# Mutating a minibinder against a nucleotide modification associated domain

The target is a bacterial protein containing a nucleotide modification associated domain, and the sequence used here may cover only one domain.

Target sequence: MSKALLLRVGIDSGCGGTLGPIFPDSTFEYVPIPESPKYVGPRSVFYRDLPARHYGTLAQYVPARYRMAAAHYDPEFETFTYGDPTRNKRAQLLRLIDGDLLIFYAGLCPVGYRAASRLYIIGYFTVASVESMTATDSWPPTNYPHMLGNAHLRRNRPDDGLVVVCGQTRASRLLDRAIAISDEAQRATPETEKRMGIRGSLMRAIGRWVPQECIDDVLHMIIQR

Starting minibinder, 88 residues: MKLEFVQKEFKSGKRRTFELEVEKEKVANLDDVILEFEKKHGIKVPEDADLDVYNKEGEYLYDEDSLAVLDQLDEEKGVTIEFTIKPE

Co-folded model of the target and the binder:
């Protein structure tokens, strides 16, 4: 049976000082968190270099203090990788296998209409593989060329441990239109509970498993957006 | 049901222990449990704090999804949640 893990990502008030935009037609921009300055190096990607889907670059959606900053582009939706060095997240990610789902949600702030900010599903991977990295003779590693676009591998030095999930290219996607999953207090709505089996607060970036009985419905929902 | 929170300071190793009693019906996941702790004790658990969850035998719970935490609380096995305050 397939598994599905729900993760919070993207810029927020706690990291980056803002939320990415959502527009009246539910289109949005995925704005990653800023990269920690100590990791910035020659392979860093900057907000001013990341094209926005609407127009311009993602630099327009970050506070002025981050306009010239590097982005921690993770998950990245060009080669579909997600990396995490956190002990607990590594343990959850290592349970994923080929065909499982990794579903991303983010806080988004309305632009061009009046509504409260909420949490939205923004993208997903259908997992292809999961790699654990605990030591390296050189940085970045040369034996994972398909993962070099991930923010953790773009860092000027390795993390103390890292798991990278690779998504299937043809079955992983940044959504065209975001799917609301929370109320304005960042709690799962009754509709989210019914469709996804997810209850309670969605505020912290703690991985959340979707119950088995809900996975097919969730998949149908996210592939249509 | 009863569970324990332990606040750890990263450099000093100083530990402060708190008790929390929650109704299982009013919490759905670890995030809710942390919110109840913050409300009861007036203490903020930082977003960047390391969270470590242990059962009453001291075994580390590597998979801390909402279902695993609820199972531990429901069985009255006792759960300790440590959060480590990182230096600035």
């Amino acid at each position: 049976m397939s598994k599905a893990l729900l993760l919070r990502v993207g810029i927020d008030s706690g990291c980056g000082g803002t939320l990415g935009p959502i527009f009246p037609d539910s289109t949005f921009e995925y704005v990653p968190i800023p990269e920690s300055p100590k990791y910035v190096g020659p392979r860093s990607v900057f907000y001013r270099d990341l094209p926005a889907r609407h127009y311009g670059t993602l630099a327009q959606y970050v506070p002025a203090r981050y306009r010239m900053a590097a982005a921690h582009y993770d998950p990245e939706f060009e080669t579909f990788t997600y990396g995490d060095p956190t002990r607990n997240k590594r343990a959850q990610l290592l349970r994923l296998i080929d065909g499982d789902l990794l579903i991303f949600y983010a806080g988004l702030c309305p632009v061009g209409y009046r509504a409260a900010s909420r949490l939205y599903i923004i993208g997903y991977f259908t997992v292809a593989s999961v790699e654990s990295m605990t030591a390296t003779d050189s940085w970045p590693p040369t034996n994972y060329p398909h993962m070099l676009g991930n923010a953790h591998l773009r860092r000027n030095r390795p993390d103390d441990g890292l798991v990278v999930v690779c998504g299937q290219t043809r079955a992983s996607r940044l959504l065209d239109r975001a799917i609301a999953i929370s109320d304005e207090a960042q709690r799962a709505t009754p509709e989210t509970e019914k469709r996804m089996g997810i209850r309670g607060s969605l505020m912290r970036a703690i991985g959340r498993w979707v119950p088995q009985e809900c996975i097919d419905d969730v998949l149908h929902m996210i592939i249509q957006r | 049901m009863k569970l324990e929170f332990v606040q750890k300071e990263f450099k000093s190793g100083k530990r402060r222990t708190f008790e929390l009693e929650v109704e299982k019906e009013k919490v759905a996941n670890l995030d809710d449990v942390i919110l109840e702790f913050e409300k009861k004790h007036g203490i903020k658990v930082p977003e960047d704090a390391d969270l470590d969850v242990y059962n009453k035998e001291g075994e580390y719970l590597y998979d801390e999804d909402s279902l695993a935490v609820l199972d531990q609380l429901d069985e009255e096995k006792g759960v300790t949640i440590e959060f480590t305050i990182k230096p600035e």

The site on the target has a helical part, made of R87, N88, A91, Q92 and R95, and a loop part that includes R187 and most of the stretch from R199 to W209. It is rich in arginine, whose side chain carries a positive charge on a long, largely nonpolar stem.

All structures and effects described here come from comparing computer predictions of the interface, not from experiment. Each candidate is made from the best design so far, called the reference, and judged against it. The starting design is the first reference, and mutations are always in the binder.

## N29T/D63M

Binder loop residue N29 hydrogen-bonds to the target backbone at R199 and S201. D63, in another loop, forms a salt bridge with target R95 and a hydrogen bond with W209.

The candidate is predicted to bind much more weakly and is dropped. It has no reliable placement on the target, so its contacts cannot be read. Methionine cannot supply the salt bridge, a plausible cause, although N29T may contribute.

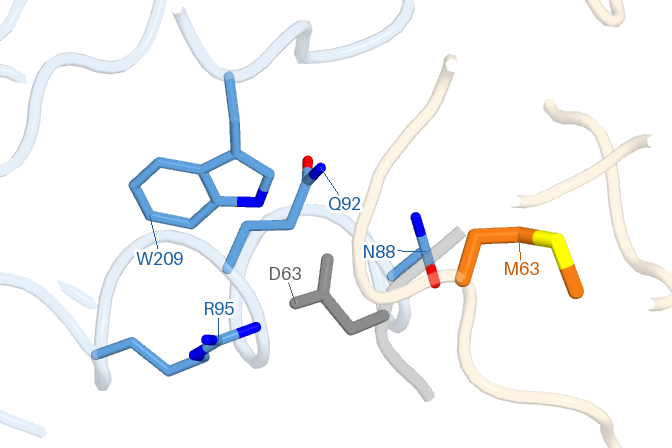
D63M near target N88, Q92, R95 and W209, with the old side chain gray, the new one orange and target residues blue. Here and below, any dashes link polar atoms that lie close in one sampled model; the discussion ignores those that don't recur across predictions.

## D31N/P46S/D63P/D65E

D31, in the binder's first helix, pairs with target R204 and R208 and hydrogen-bonds to S201 and nearby backbone. The P46 backbone bonds to target R204, D63 holds R95, and D65 grazes the site.

The calculation strongly disfavors this set and finds no dependable pose. Removing negative charge opposite both parts of the site is a likely reason.

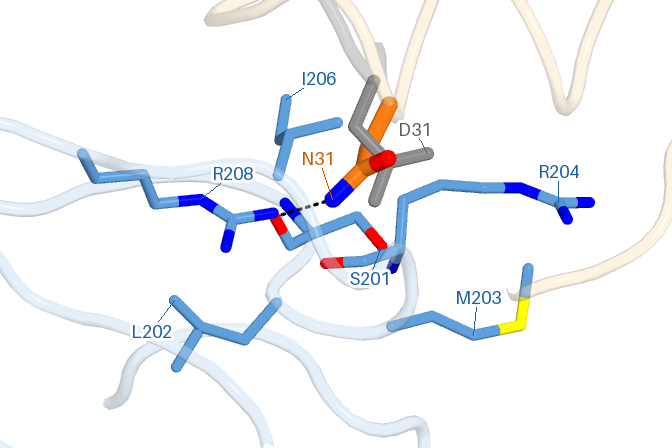
D31N among target S201, M203, R204 and R208.

## A28V/L30D/L35A/D63M

A28 rests against target R199 and L30 against I206, while L35 only brushes S201 and M203. D63 is the partner of target R95.

The result is a far poorer predicted binder, with no settled position. Charging a hydrophobic contact at position 30 and uncharging position 63 could each do harm.

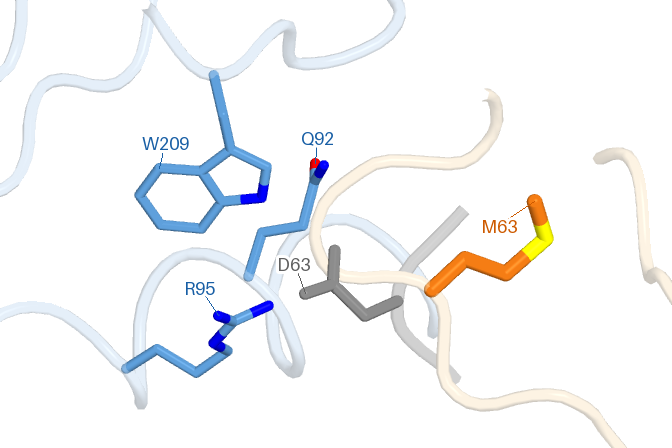
D63M, overlaid on the reference pose, with target Q92, R95 and W209.

## A28M/N29F/D31E/Y62F

A28, N29 and D31 line the target loop that begins at R199, and Y62 lies against target A91.

Predicted binding falls sharply, and the complex cannot be modelled with confidence. Glutamate keeps the charge at position 31 but may be too long for its hydrogen bonds, and a phenylalanine side chain at 29 can make none.

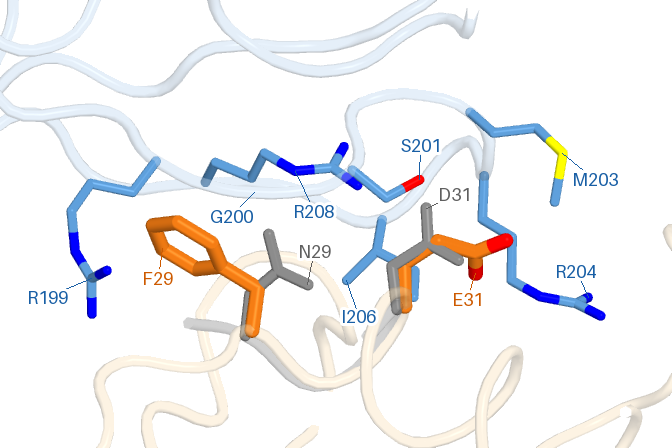
D31E and N29F, overlaid on the reference pose, with target R199, S201, R204 and R208.

## V27A/N29H/V45M/D63N

V27 has no lasting target contact. N29 bonds to the target's loop backbone, V45 meets target R204, and D63 engages R95 and W209.

This candidate is predicted to bind more weakly and is set aside. H29 leans on target I206 and R208 in place of the backbone bonds, while M45 behaves like valine. N63 makes only a backbone hydrogen bond with target R95, and binder E64 loses its bond to N88. These polar losses probably outweigh new contacts from binder E47 to target R204 and A205.

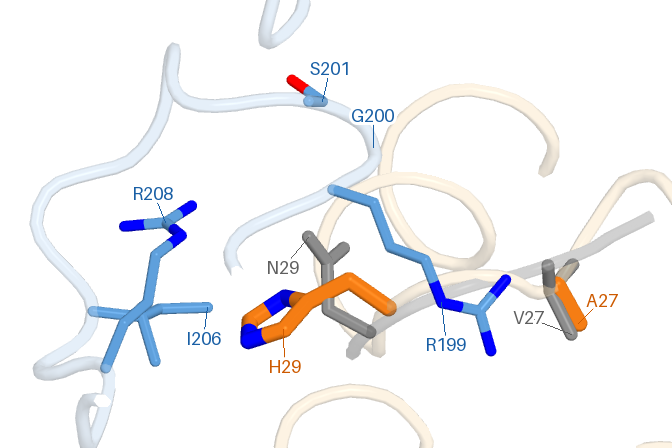
N29H and V27A with target R199, S201, I206 and R208.

## V22I/A28E/Y60F/Y62D

V22, in the second strand, makes no steady contact. A28, Y60 and Y62 touch target R199, R87 and A91, respectively.

Predicted binding is about unchanged, so the reference stays. E28 gains a salt bridge with target R199 and D62 with R95, and F60 lies against R87 and N88. However, binder D63 loses its bond to target W209. Gains and losses may cancel, and exposed salt bridges often yield little because their charges must shed water.

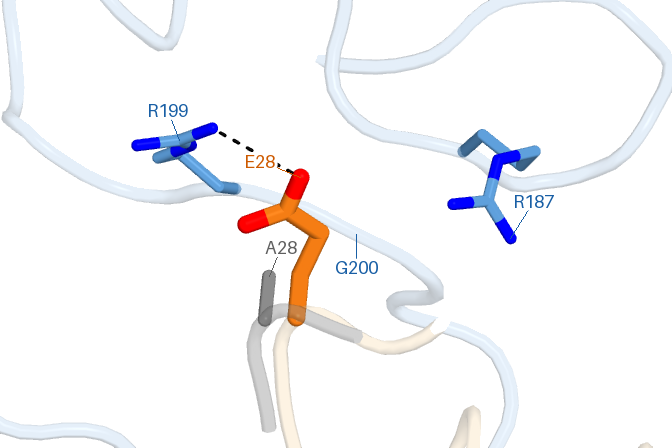
A28E beside target R187, R199 and G200.

## A28E/E38P/V45L/E47P

A28 touches target R199. The other positions surround target R204: E38 forms a salt bridge from the first helix, V45 adds packing and a backbone bond, and E47 makes glancing contact.

Together these mutations are expected to hurt greatly, and no trustworthy pose emerges. Proline at 38 removes a charge and a backbone NH, so it may disturb both the salt bridge and the helix.

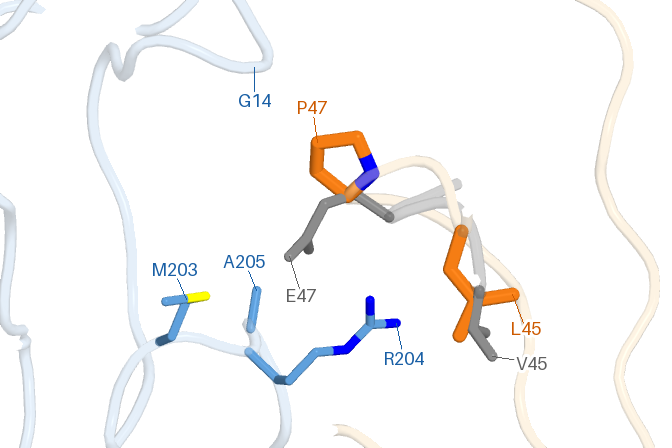
E47P and V45L near target G14, M203, R204 and A205.

## V27I/A28T/E38D/D63P

V27 has no regular partner, and A28 contacts target R199. E38 and D63 pair with target R204 and R95, respectively.

Much weaker binding is predicted, with the binder's position left uncertain. Proline cannot replace the carboxylate at 63, and the shorter acid at 38 may struggle to reach its arginine.

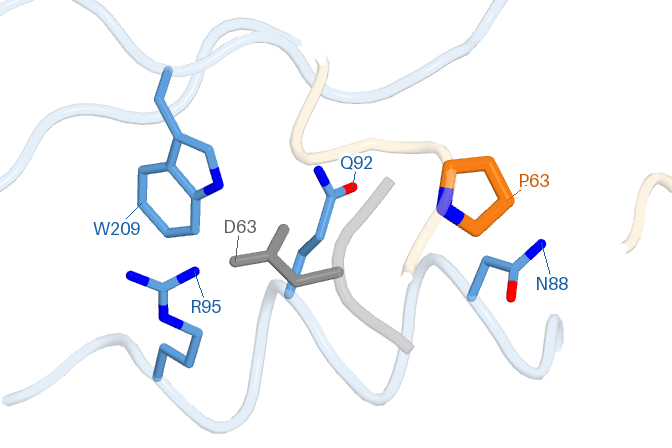
D63P, overlaid on the reference pose, with target N88, Q92, R95 and W209.

## V27I/D65S

Both positions lie in binder loops. V27 makes no stable contact, and D65 skims target Q92, G207 and W209.

The calculation is essentially indifferent, and the pair is not kept. S65 just reaches target W209, and binder L35 settles against M203. Both positions seem tolerant here, which makes V27I an unlikely cause of the previous result.

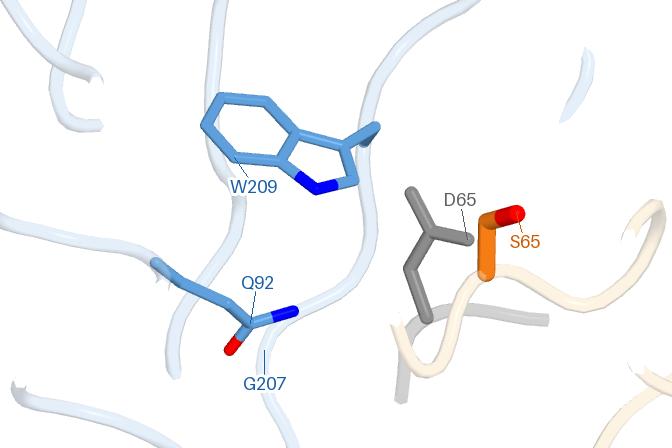
D65S near target Q92, G207 and W209.

## L30E/D52N/D63E/D65L

L30 covers target I206, while D52, in the third strand, pairs with R87. D63 pairs with target R95, and D65 sits at the margin.

This combination is predicted to weaken binding severely and yields no credible complex. A charge facing target I206 is again suspect, as is the extra length at 63, but the effects cannot be separated.

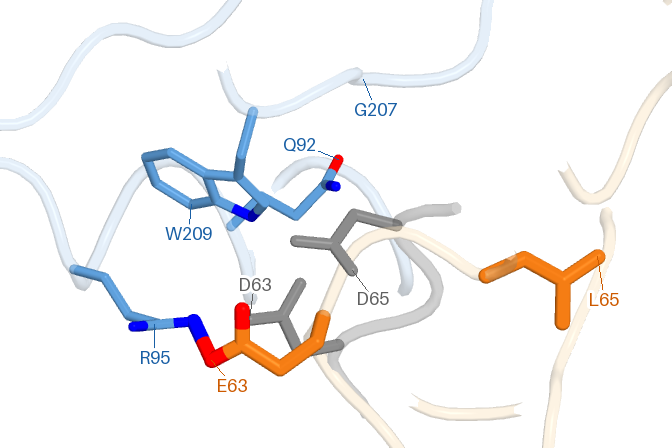
D63E and D65L with target Q92, R95, G207 and W209.

## E38K/E47Y/Y62S/D63P

E38 and D63 form salt bridges with target R204 and R95. Y62 touches target A91, and E47 lies lightly along M203 to A205.

The candidate is heavily disfavored by the calculation, which cannot place it reliably. Lysine at 38 would probably repel target R204, while proline removes the partner of R95.

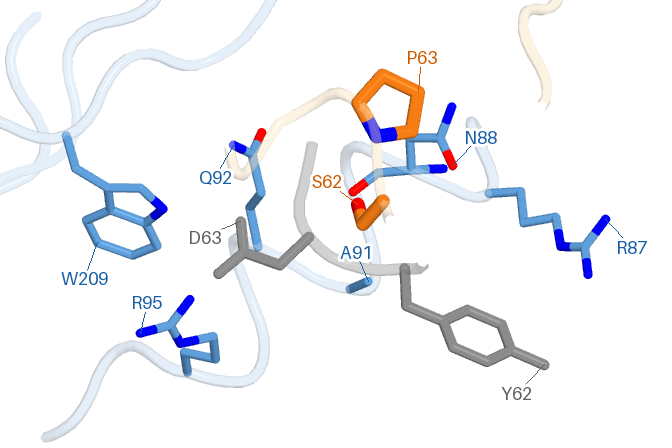
D63P and Y62S, overlaid on the reference pose, with target A91, Q92, R95 and W209.

## E4K/Y62V

E4, in the first strand, has no persistent target contact. Y62 rests on target A91.

The pair is predicted to bind more tightly and becomes the reference. V62 still rests on target A91, and K4 has no partner. A compact side chain may fit better against the target helix, or the charge reversal may act indirectly; the contacts do not settle the matter.

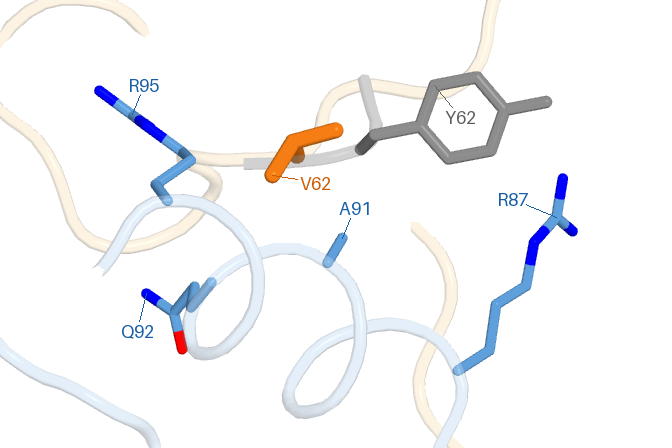
Y62V beside target R87, A91, Q92 and R95.

## A28K/Y54F

A28 lies against target R199. In the new reference, Y54 of the third strand hydrogen-bonds to target R87.

These mutations make a poorer predicted binder and are discarded. F54 loses steady contact, binder Y60 lets go of target N88, and K28 touches R199 and G200. The missing hydroxyl is a likely cost, though lysine beside an arginine may also be unfavorable.

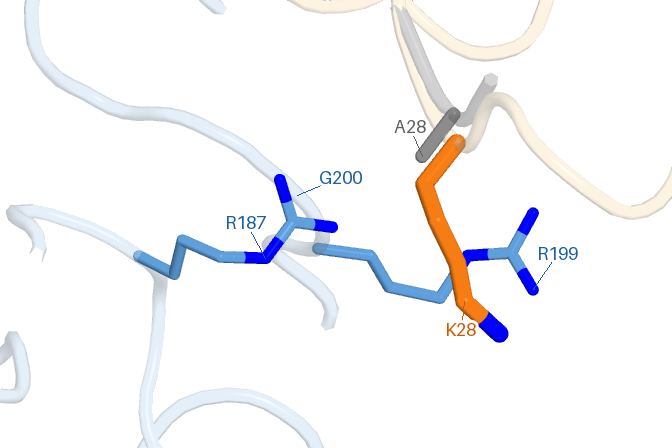
A28K near target R187, R199 and G200.

## E9D/F10Y/E47N/Y60F

E9 and F10 lack steady contacts. E47 sits near the like charge of target D12, and Y60 lies on R87 and N88, bonding to the latter's backbone.

Predicted affinity hardly moves, and the reference is retained. N47 escapes the repulsion, but F60 touches only target R87, and binder V45 and P46 loosen their hold on R204. The changes may offset one another.

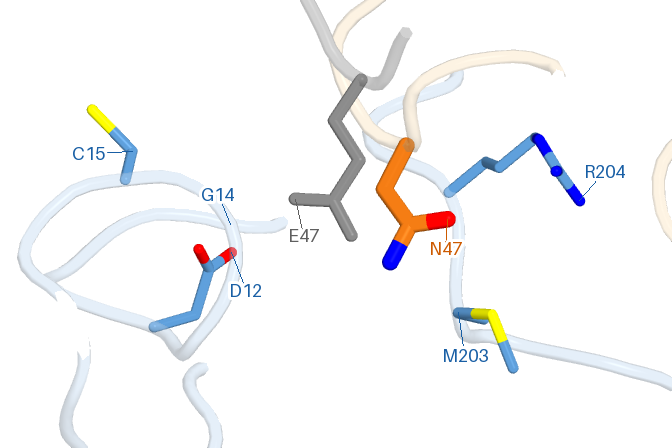
E47N with target D12, G14, M203 and R204.

## N29R/V45A/P46A/Y54A

N29 bonds to the target backbone at R199 and S201. V45 and P46 offer their backbones to target R204, and Y54 bonds to R87.

A large loss of binding is predicted, without a well-defined pose. Arginine at 29 brings positive charge to a positive surface, and the alanines may remove support from both parts of the interface.

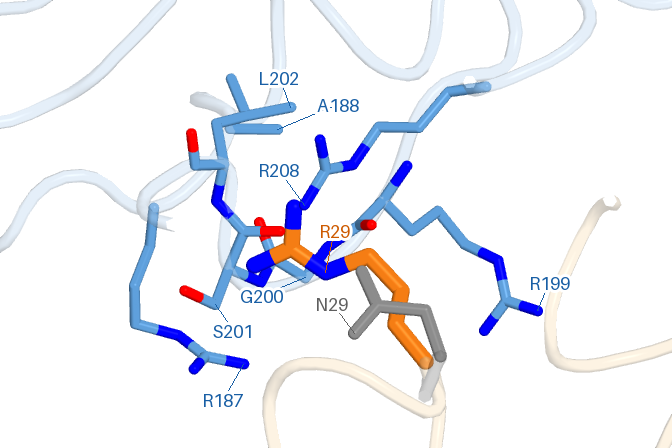
N29R, overlaid on the reference pose, with target R187, R199, S201 and R208.

## D48N/D52E/Y60F/E64M

D48 has no regular contact, and D52 now only grazes target R87. Y60 lies on target R87 and N88, and E64 hydrogen-bonds to N88.

The calculation favors this candidate, and all four mutations pass into the reference. E52 forms a salt bridge with target R87, F60 keeps the ring packing, and M64 spans N88 and I206. Binder V62 and D63 gain hydrogen bonds to target N88 and Q92, although D31 loses its salt bridge with R204. Longer reach at 52 and nonpolar packing at 64 may both contribute.

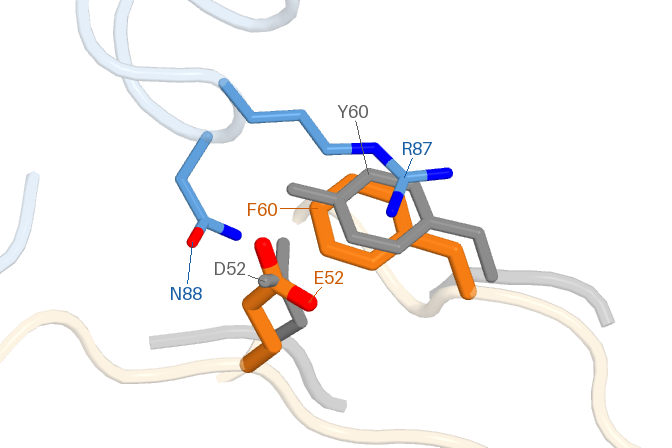
Y60F and D52E with target R87 and N88.

## V45Q/Y54D/F60D/D65V

V45 holds target R204, Y54 bonds to R87, and F60 covers R87 and N88. D65 now lies against target I206 and forms a salt bridge with R208.

Binding is predicted to be far weaker, so the reference stands. The binder shifts: Q45 scarcely reaches target R204, D60 has no steady contact, and V65 moves onto W209. D54 does pair with target R87, but this apparently cannot repay the lost packing and the lost bridge at 65.

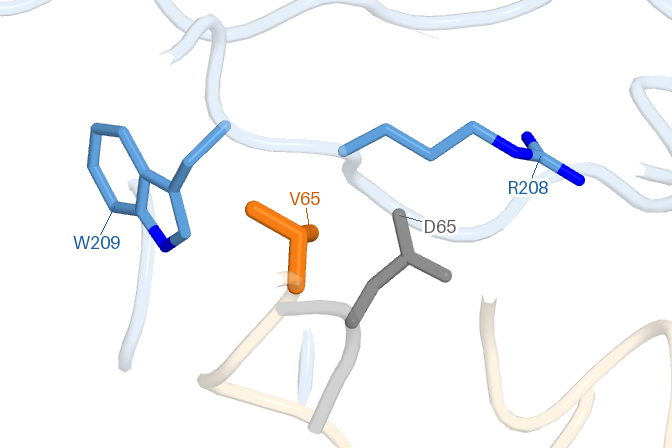
D65V with target R208 and W209, the reference binder overlaid on the candidate's pose.

## T17S/E47N/N55T/L61I

Strand residues T17 and N55 have no lasting contacts, and L61 brushes target N88. E47 hydrogen-bonds to target S13 and the G14 backbone, close to the negative D12.

This set is predicted to strengthen binding and is adopted. N47 only skims target M203 and R204, while the other mutations add no contacts. Binder D31 regains its salt bridge with target R204, and E52 loses its bridge with R87. Relief of repulsion may help, but E47N earlier appeared in a neutral set, so the cause remains uncertain.

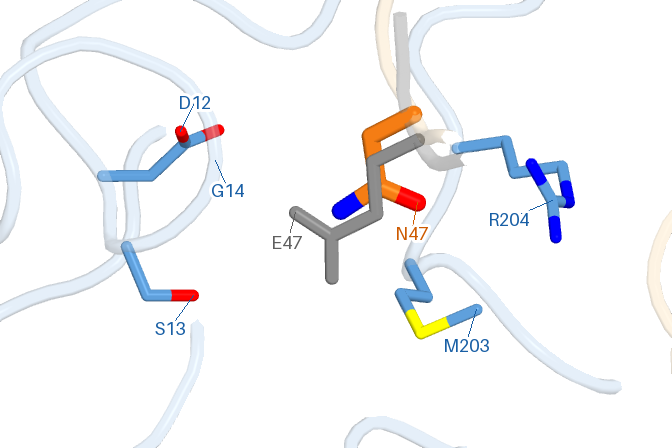
E47N near target D12, S13, G14, M203 and R204.

## The resulting design and what the target wants

The best design carries E4K/T17S/E47N/D48N/D52E/N55T/Y60F/L61I/Y62V/E64M. It is predicted to bind far more tightly than the start, with a confidently modelled interface.

Final sequence: MKLKFVQKEFKSGKRRSFELEVEKEKVANLDDVILEFEKKHGIKVPNNADLEVYTKEGEFIVDMDSLAVLDQLDEEKGVTIEFTIKPE

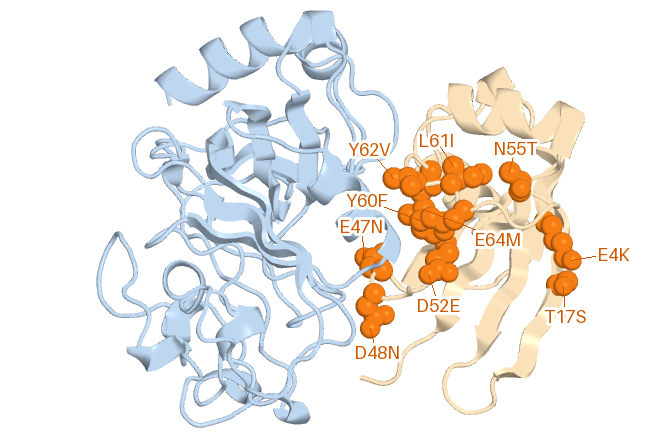
The final complex, with the target pale blue, the binder pale orange and side chains that differ from the start as orange spheres.

The predictions favor well-placed acids facing the target's arginines. Binder D31 pairs with target R204 and R208, D32 with R187, E38 with R204, D63 with R95, and D65 with R208. Every candidate altering D31, E38 or D63 is disfavored, though always alongside other mutations. Hydrogen bonds complete the polar network, from binder N29 to the target's loop backbone, from the Y54 hydroxyl to target R87, and from the V45 and P46 backbones to target R204.

Between these contacts, the predictions favor nonpolar packing: binder L30, L51 and M64 on target I206, I34 and V45 on R204, an aromatic ring at 60 on R87 and N88, and a compact valine at 62 by A91.

They argue against positive residues at binder positions 28, 29 and 38, acids at 30 and 60, and proline at 38 or 63. Extra negative charge is not enough by itself, since candidates that gain salt bridges while giving up established contacts can show no predicted benefit.